How does a protein grip a surface where oily side chains lie among histidines, glutamines and charged groups? It must cover the nonpolar patches while offering the polar groups something in exchange for the water they lose. That is the problem posed by a site of helix, strand and loop on 5-(carboxyamino)imidazole ribonucleotide synthase from Lactobacillales.

The target sequence: MKSNSEKGIILPPATIGIIGGGQLGQMMALAAKAMGYKVGVLDPMRDCPTSQVCDFQIVAEYTDHHALMQMAEQSDVLTYEFENVDLASLKVAQELVTIPQGTNLLAITGDRIREKNFLSSHEIPVTSYQVVEKPTDLEMAIAKLGYPSILKTSEGGYDGHGQQDINSEADLLAGQRLVAQAPCILEQRQNFTKELSVMVTRSREGIIQCFPVVENEHQHHILHQSIVPARVSQNVQDNARKIARKIAQGLELRGVLGIEFLC

The starting binder, a nanobody: QVQLQESGGGLVQAGGSLRLSCAASGSSSRLQSVGWYRQAPGKQRELLASIFRSGKTFYADSVKDRFTISRDNAKNTVYLQINSLKPEDTAVYYCNSFFLEEGGEFESYWGQGTQVTVSS

The two are predicted to dock like this:
Amino acid sequence: MKSNSEKGIILPPATIGIIGGGQLGQMMALAAKAMGYKVGVLDPMRDCPTSQVCDFQIVAEYTDHHALMQMAEQSDVLTYEFENVDLASLKVAQELVTIPQGTNLLAITGDRIREKNFLSSHEIPVTSYQVVEKPTDLEMAIAKLGYPSILKTSEGGYDGHGQQDINSEADLLAGQRLVAQAPCILEQRQNFTKELSVMVTRSREGIIQCFPVVENEHQHHILHQSIVPARVSQNVQDNARKIARKIAQGLELRGVLGIEFLC
Amino acid sequence: QVQLQESGGGLVQAGGSLRLSCAASGSSSRLQSVGWYRQAPGKQRELLASIFRSGKTFYADSVKDRFTISRDNAKNTVYLQINSLKPEDTAVYYCNSFFLEEGGEFESYWGQGTQVTVSS
Repeated sequence: MKSNSEKGIILPPATIGIIGGGQLGQMMALAAKAMGYKVGVLDPMRDCPTSQVCDFQIVAEYTDHHALMQMAEQSDVLTYEFENVDLASLKVAQELVTIPQGTNLLAITGDRIREKNFLSSHEIPVTSYQVVEKPTDLEMAIAKLGYPSILKTSEGGYDGHGQQDINSEADLLAGQRLVAQAPCILEQRQNFTKELSVMVTRSREGIIQCFPVVENEHQHHILHQSIVPARVSQNVQDNARKIARKIAQGLELRGVLGIEFLC
Repeated sequence: QVQLQESGGGLVQAGGSLRLSCAASGSSSRLQSVGWYRQAPGKQRELLASIFRSGKTFYADSVKDRFTISRDNAKNTVYLQINSLKPEDTAVYYCNSFFLEEGGEFESYWGQGTQVTVSS
């Protein structure tokens, strides 16, 4: 029976609509397909990574109100991946279909400062960072974090937009121009050998389940393949699941969330 | 080969009414969700109203008291009734519909547009 998920659990072979066809969307689609759901994706890129594992794609921008309503009509439940999904359009879509995540997740994850505050307040490890609100703050932030680092706008930005690599003093002016447009966060560049993802669900009743830990492999900065189970120790997998459960509980998650880890 | 054709535009006096039509041709493909848009010179295209296969409708606040969207599934056609027209409503009016393509993709298609000109 197709129903509002606020009243019950949506079971296979129901259709899950995903807004966002990138790496996180692909992980959500893989997990959902393994559970027997049908999956659709909305993404402006034809043949986006997520479409490779979906039953259908709507080719449109994430802010296209008309396309979001089409997805809502094709789906029994909607979920979203990117903080740049249009919140106003999602609120209208809720009139047609359940969005288990609600809008609270987007409000937290759509602002890098709020996200860092949330993670820190729940004692979840984060990279070293500095808030940069004015162009004149950037030199001090660089002095504290060193090189290499990366400057990101607090809101918006994905796939390299709203970002500036800070590798030397030569990058200072470009960084200051970015801060002049919007408040930013400076993060210390991390070295890592693997990227992991964990899909976590939380029901209305508070039941949390984690999917198998997935290893993501990129070529040319684009997700090439996902490997299940991840080629890491059981201790690493257990810790990733533990952190994912903690995040889901702290967010009071309703639905599904993909969490990326660097190790 | 799906093509959308708008019709029903023209010159009208302020306070008048027009009924715009959006029909699919060249294929047996059925209209899915349909949106009516307009674009005045030098402005961005704006969504005015949309209608879904279920019959549910949405309207932009600027037009919700004057415009009515409807569909006739038997004729595979969507209509926009535009009443109490003002000179500010002068624009090219476009419809947009999604269609299911081979391979499971929904893609949107635009019509050529129909000119609405409202004289004072």

All structures and binding outcomes here come from computation, and none from measurement. Residues are numbered sequentially along each chain, not by an antibody scheme. Every mutation is in the binder, and each mutant is compared with the parent sequence, the best design so far.

Would F98→W with F106→G disrupt binding to the target?

Prediction: Yes, binding is severely disrupted. In the parent's CDR3 loop, F98 rests against target I58, H66, A67 and Q70. F106 lies on target F56, I58 and Q74, while its backbone pairs with the target strand at Q57 and V59. The mutant cannot be placed reliably. Tryptophan may crowd one site while glycine empties the other, but their effects cannot be separated.

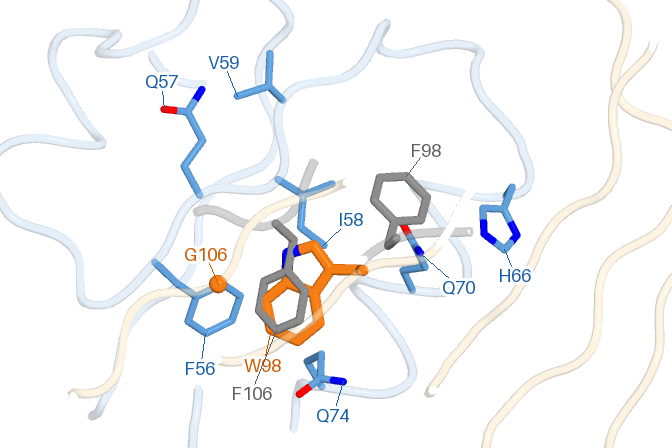
F98→W and F106→G near target F56, I58, H66 and Q70, with old side chains gray, new ones orange and target residues blue. Dashes in these pictures mark polar contacts in a single prediction; a bond that most other predictions lack is treated as absent in the text.

True or false: S33→F with G35→W makes the nanobody a weaker binder.

Prediction: True, it becomes far weaker. In CDR1, S33 hydrogen-bonds to target H66 and Q70, and G35 makes a backbone hydrogen bond to H66. No dependable complex emerges for the mutant, plausibly because the new rings obstruct this close approach to the helix.

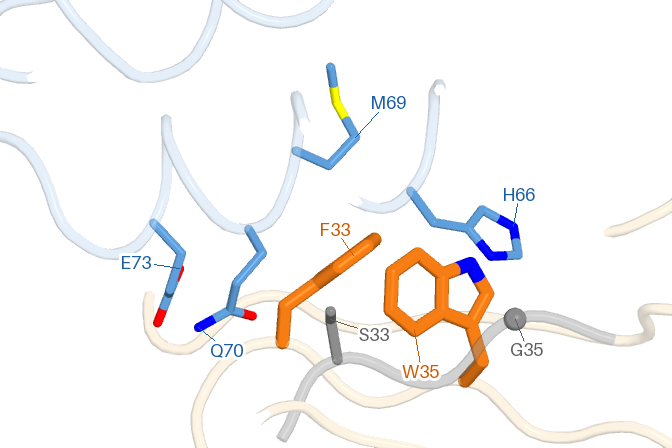
S33→F and G35→W beside target H66, M69, Q70 and E73.

Does G35→D with N96→D disrupt association with the target?

Prediction: Yes, association is badly disrupted. Binder G35 and N96, the latter in CDR3, both hydrogen-bond to target H66, and N96 also presses against it. Aspartate might seem a natural partner, but histidine is often uncharged, and burying two carboxylates beside it could be costly. That remains an inference, since the mutant's placement is uncertain.

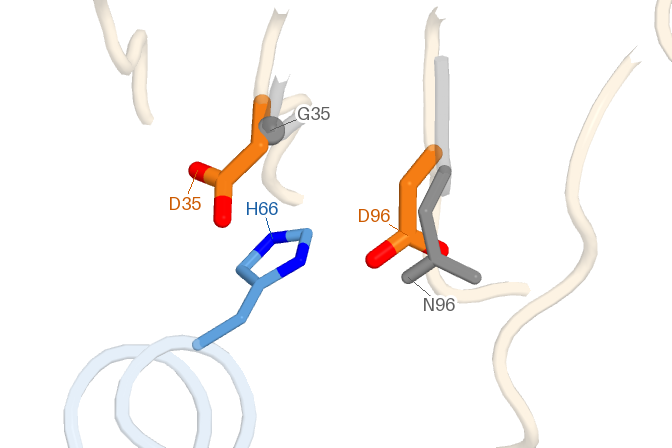
G35→D and N96→D around target H66.

Would the mutant with S54→V and S97→R bind more weakly than the parent sequence, or more strongly?

Prediction: Much more weakly, most likely. S54 in CDR2 only grazes target E73, as S97 in CDR3 does target H66. Such light contacts do not explain the loss, and the mutant offers no trustworthy structure to inspect.

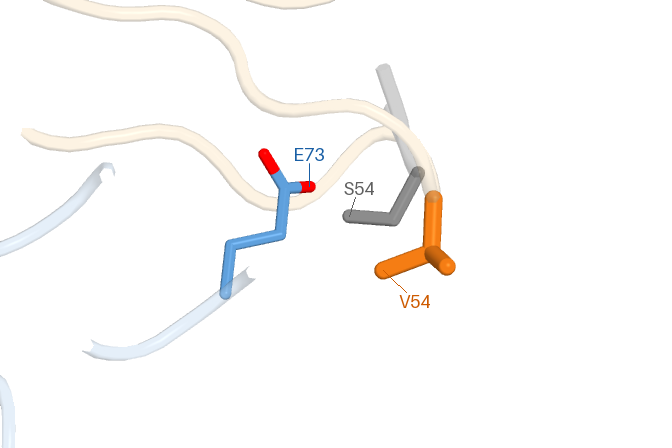
S54→V next to target E73.

Would F52→L with F98→Q disrupt binding?

Prediction: Yes, binding is greatly impaired. F52 in CDR2 lies against target M69 and E73, while binder F98 spans target I58 and the helix around H66. The new contacts are unresolved. Glutamine may be too polar to replace that bridging ring, although the leucine could contribute too.

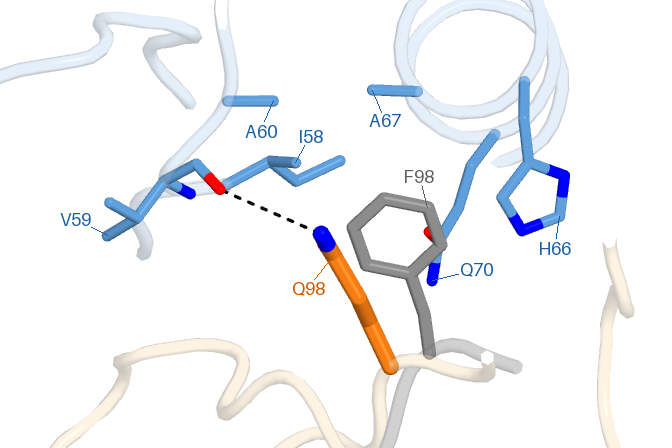
F98→Q among target I58, H66, A67 and Q70.

True or false: G104→N makes the nanobody a weaker binder.

Prediction: False, it becomes a stronger binder. This CDR3 position keeps its backbone pairing with target Q57 and now has a side chain to lay against target F56. Binder F98 also reaches target A60, and binder E105 hydrogen-bonds to the backbone of target D47, though binder S33 and V34 lose backbone bonds to H66. Added contact and a less flexible loop may explain the gain. N104 joins the parent sequence.

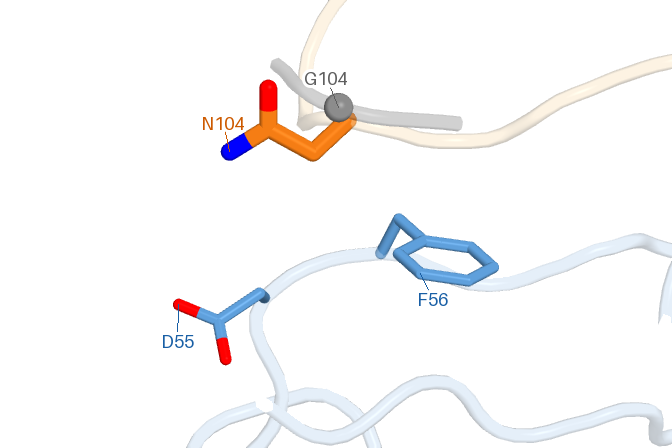
G104→N beside target D55 and F56.

Does S33→R with F106→L disrupt association?

Prediction: Yes, association is severely disrupted. In the parent, S33 hydrogen-bonds to target H66 and Q70, and F106 covers target F56, I58 and Q74. Without a reliable mutant complex, we can only suspect that arginine is too long, leucine covers too little, or both.

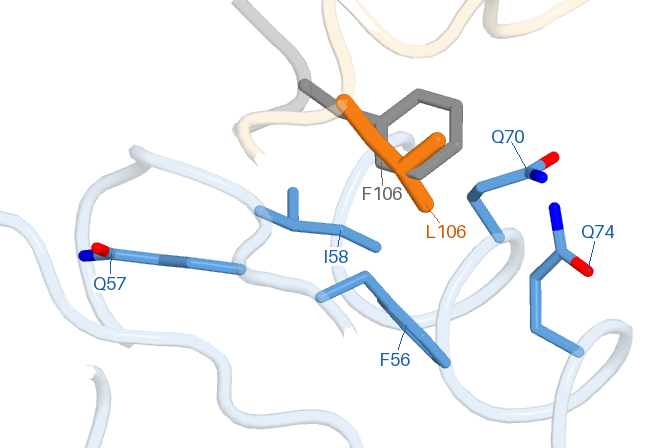
F106→L near target F56, I58 and Q74.

Would the S54→R mutant bind more weakly than the parent sequence, or more strongly?

Prediction: Probably neither; the two are roughly equal. In this parent, S54 hydrogen-bonds to target E73. Arginine merely brushes that glutamate, a reminder that neighbouring opposite charges need not form a salt bridge. The parent keeps its serine.

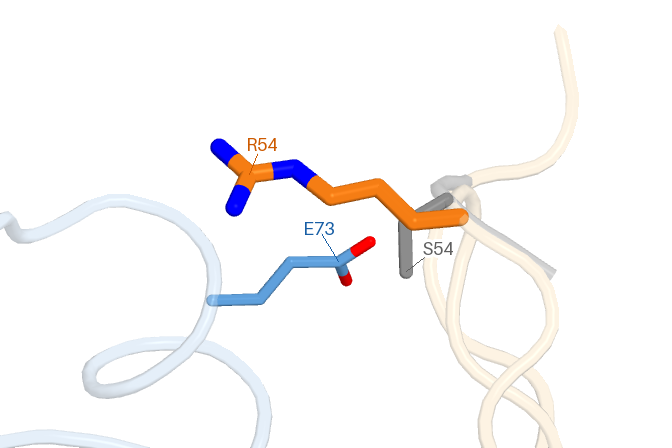
S54→R alongside target E73.

Would S50→R disrupt binding?

Prediction: Yes, binding is weakened. S50 in CDR2 hardly meets target H66 and M69, whereas arginine leans on both. Yet binder G35 loses its backbone bond to H66, and binder L47 and F98 lose contact with target H65 and A60, respectively. The longer side chain seems to make its contacts at the expense of others.

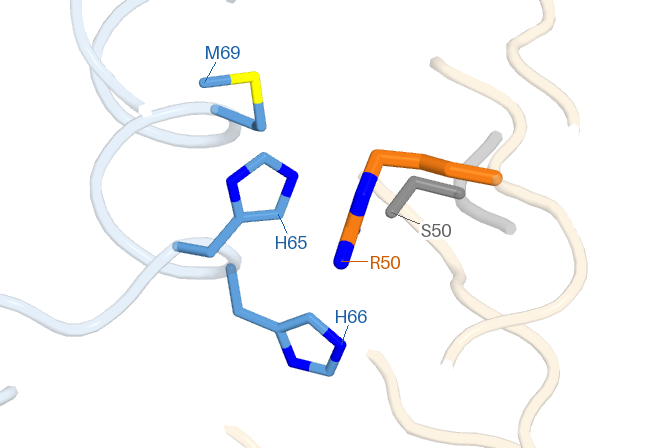
S50→R by target H65, H66 and M69.

True or false: F98→R with F106→E makes the nanobody a weaker binder.

Prediction: True, it becomes much weaker. Both parental rings touch target I58, with target A60 and A67 beside one and F56 beside the other. Charged groups probably gain too little on this oily surface to repay losing their water, though no credible bound arrangement is available to check.

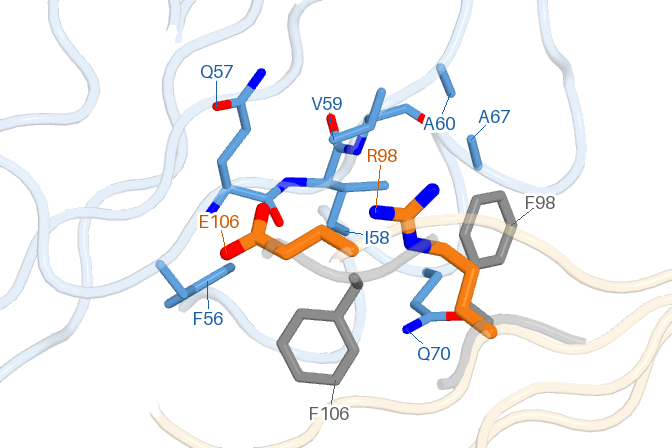
F98→R and F106→E, overlaid on the parent's pose, near target F56, I58, A60 and A67.

Does E105→I with F106→Y disrupt association?

Prediction: No, association is promoted. E105 in CDR3 forms a salt bridge with target R46 and bonds to the backbone of target D47, but it also sits near that aspartate's negative charge. Isoleucine gives up those bonds and rests against R46. Tyrosine preserves the ring contacts and strand pairing of F106, and binder N104 gains a hydrogen bond to the backbone of target D55. Relief of repulsion is a plausible reason, but neither mutation is tested alone. Both enter the parent sequence.

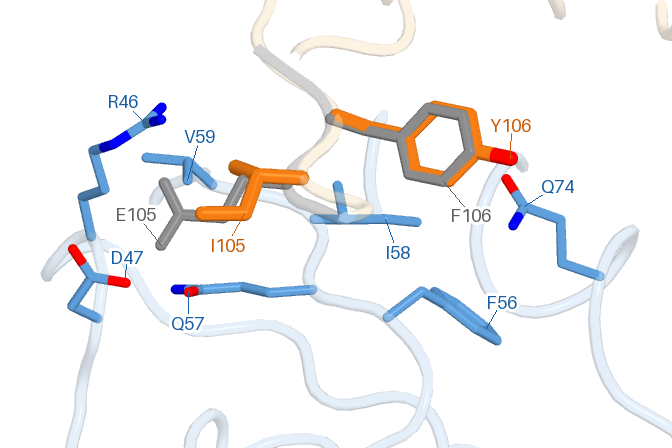
E105→I and F106→Y with target R46, D47, F56, I58 and Q74.

Would the mutant with F52→E and S108→E bind more weakly than the parent sequence, or more strongly?

Prediction: Probably neither; they bind about equally. Binder F52 touches target M69, E73 and L96, while glutamate keeps only the M69 packing and brings like charge near E73. In CDR3, position 108 goes from no lasting contact to an acid near target D64. Binder V34 and N96 gain hydrogen bonds to the helix as S33 and S50 each lose one. The contacts do not clearly explain why the charges are tolerated. Neither mutation is kept.

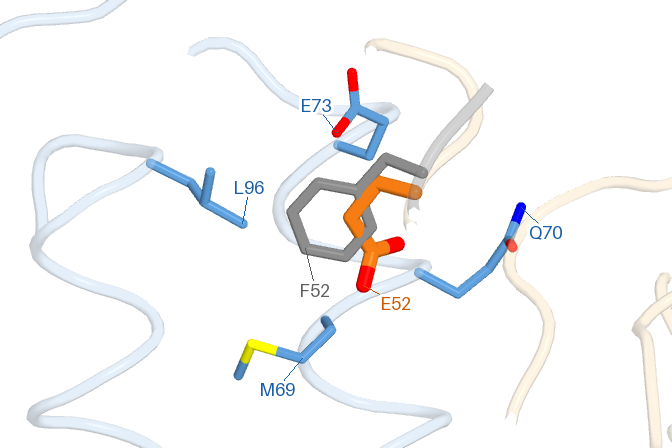
F52→E near target M69, Q70, E73 and L96.

Would G35→D with F98→V disrupt binding?

Prediction: Yes, binding is severely disrupted. Aspartate replaces glycine's backbone bond to target H66 with a side-chain bond and packing. Valine reaches target H66 and Q70 but abandons I58, A60 and A67. Binder Y106 also loses target Q74, and binder S50 its bond to H66. The lost contacts probably outweigh the additions, including a salt bridge from binder E102 to target R46.

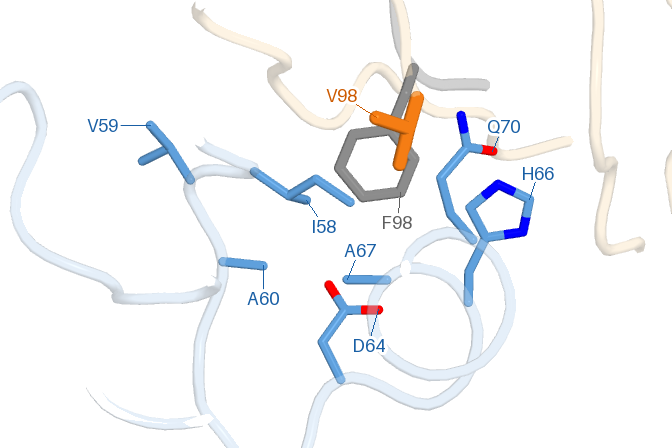
F98→V among target I58, A60, H66, A67 and Q70.

True or false: G35→R with S50→R makes the nanobody a weaker binder.

Prediction: True, it becomes weaker. Both positions trade hydrogen bonds to target H66 for simple contact with it. New salt bridges join binder R35 to target D64 and binder E101 to target R46, but they apparently do not compensate for disturbing the histidine's partners.

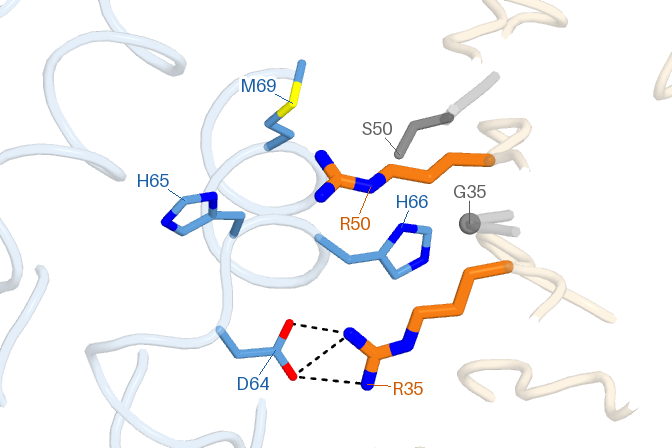
G35→R and S50→R around target D64, H65, H66 and M69.

Does Q32→G with F52→I disrupt association?

Prediction: No, association is promoted. Position 32 in CDR1 only skims target Q70 before and after, and isoleucine covers target M69, E73 and L96 as phenylalanine does. Binder S33 and N96 gain backbone-mediated hydrogen bonds with target H66, S33 exchanges a side-chain bond to Q70 for packing, and binder N104 loses its bond to target D55. Smaller side chains may let the loops settle better against the helix, though the credit cannot be divided. Both mutations are kept.

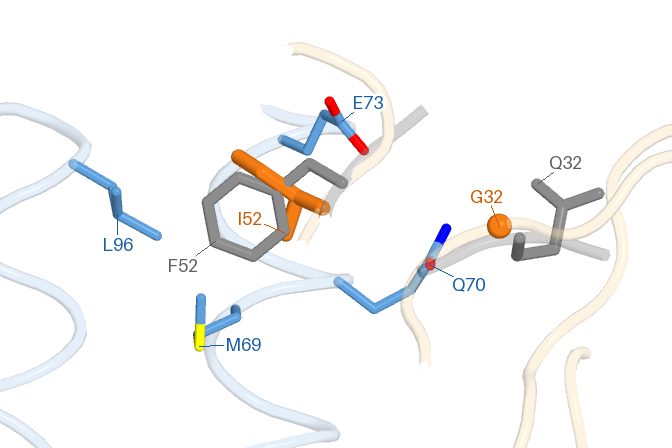
Q32→G and F52→I near target M69, Q70, E73 and L96.

The best design overall carries Q32→G, F52→I, G104→N, E105→I and F106→Y. Its interface is modelled with confidence, and it is predicted to bind far better than the starting nanobody.

Its sequence: QVQLQESGGGLVQAGGSLRLSCAASGSSSRLGSVGWYRQAPGKQRELLASIIRSGKTFYADSVKDRFTISRDNAKNTVYLQINSLKPEDTAVYYCNSFFLEEGNIYESYWGQGTQVTVSS

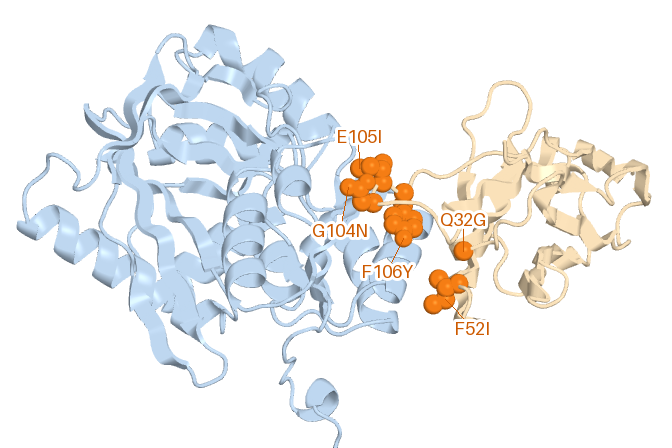
The whole final complex, with the target pale blue, the binder pale orange and side chains that differ from the start as orange spheres.

What, then, does this target want from a binder? Along its strand, the predictions favor backbone pairing from binder positions 104 and 106 to target Q57 and V59, with asparagine preferred to glycine at 104. They favor aromatic rings as well: binder F98 between target I58 and the helix, and binder Y106 over target F56, I58 and Q74. Nearby, binder E107 supplies the salt bridge to target R46, while nonpolar I105 touches that arginine without repelling target D47.

Around target H66, the predictions favor compact, neutral hydrogen-bonding partners in binder S33, S50 and N96, with glycine at 35. Farther along, binder I52 and F58 give hydrophobic cover to the patch formed by target M69, V92 and L96, although position 52 tolerates some variety.

They argue against bulk or charge around H66, and against replacing the rings at binder 98 and 106 with small or charged side chains, with the caution that most of this evidence comes from paired mutations. An extra salt bridge is not expected to improve binding if it comes at the cost of these contacts.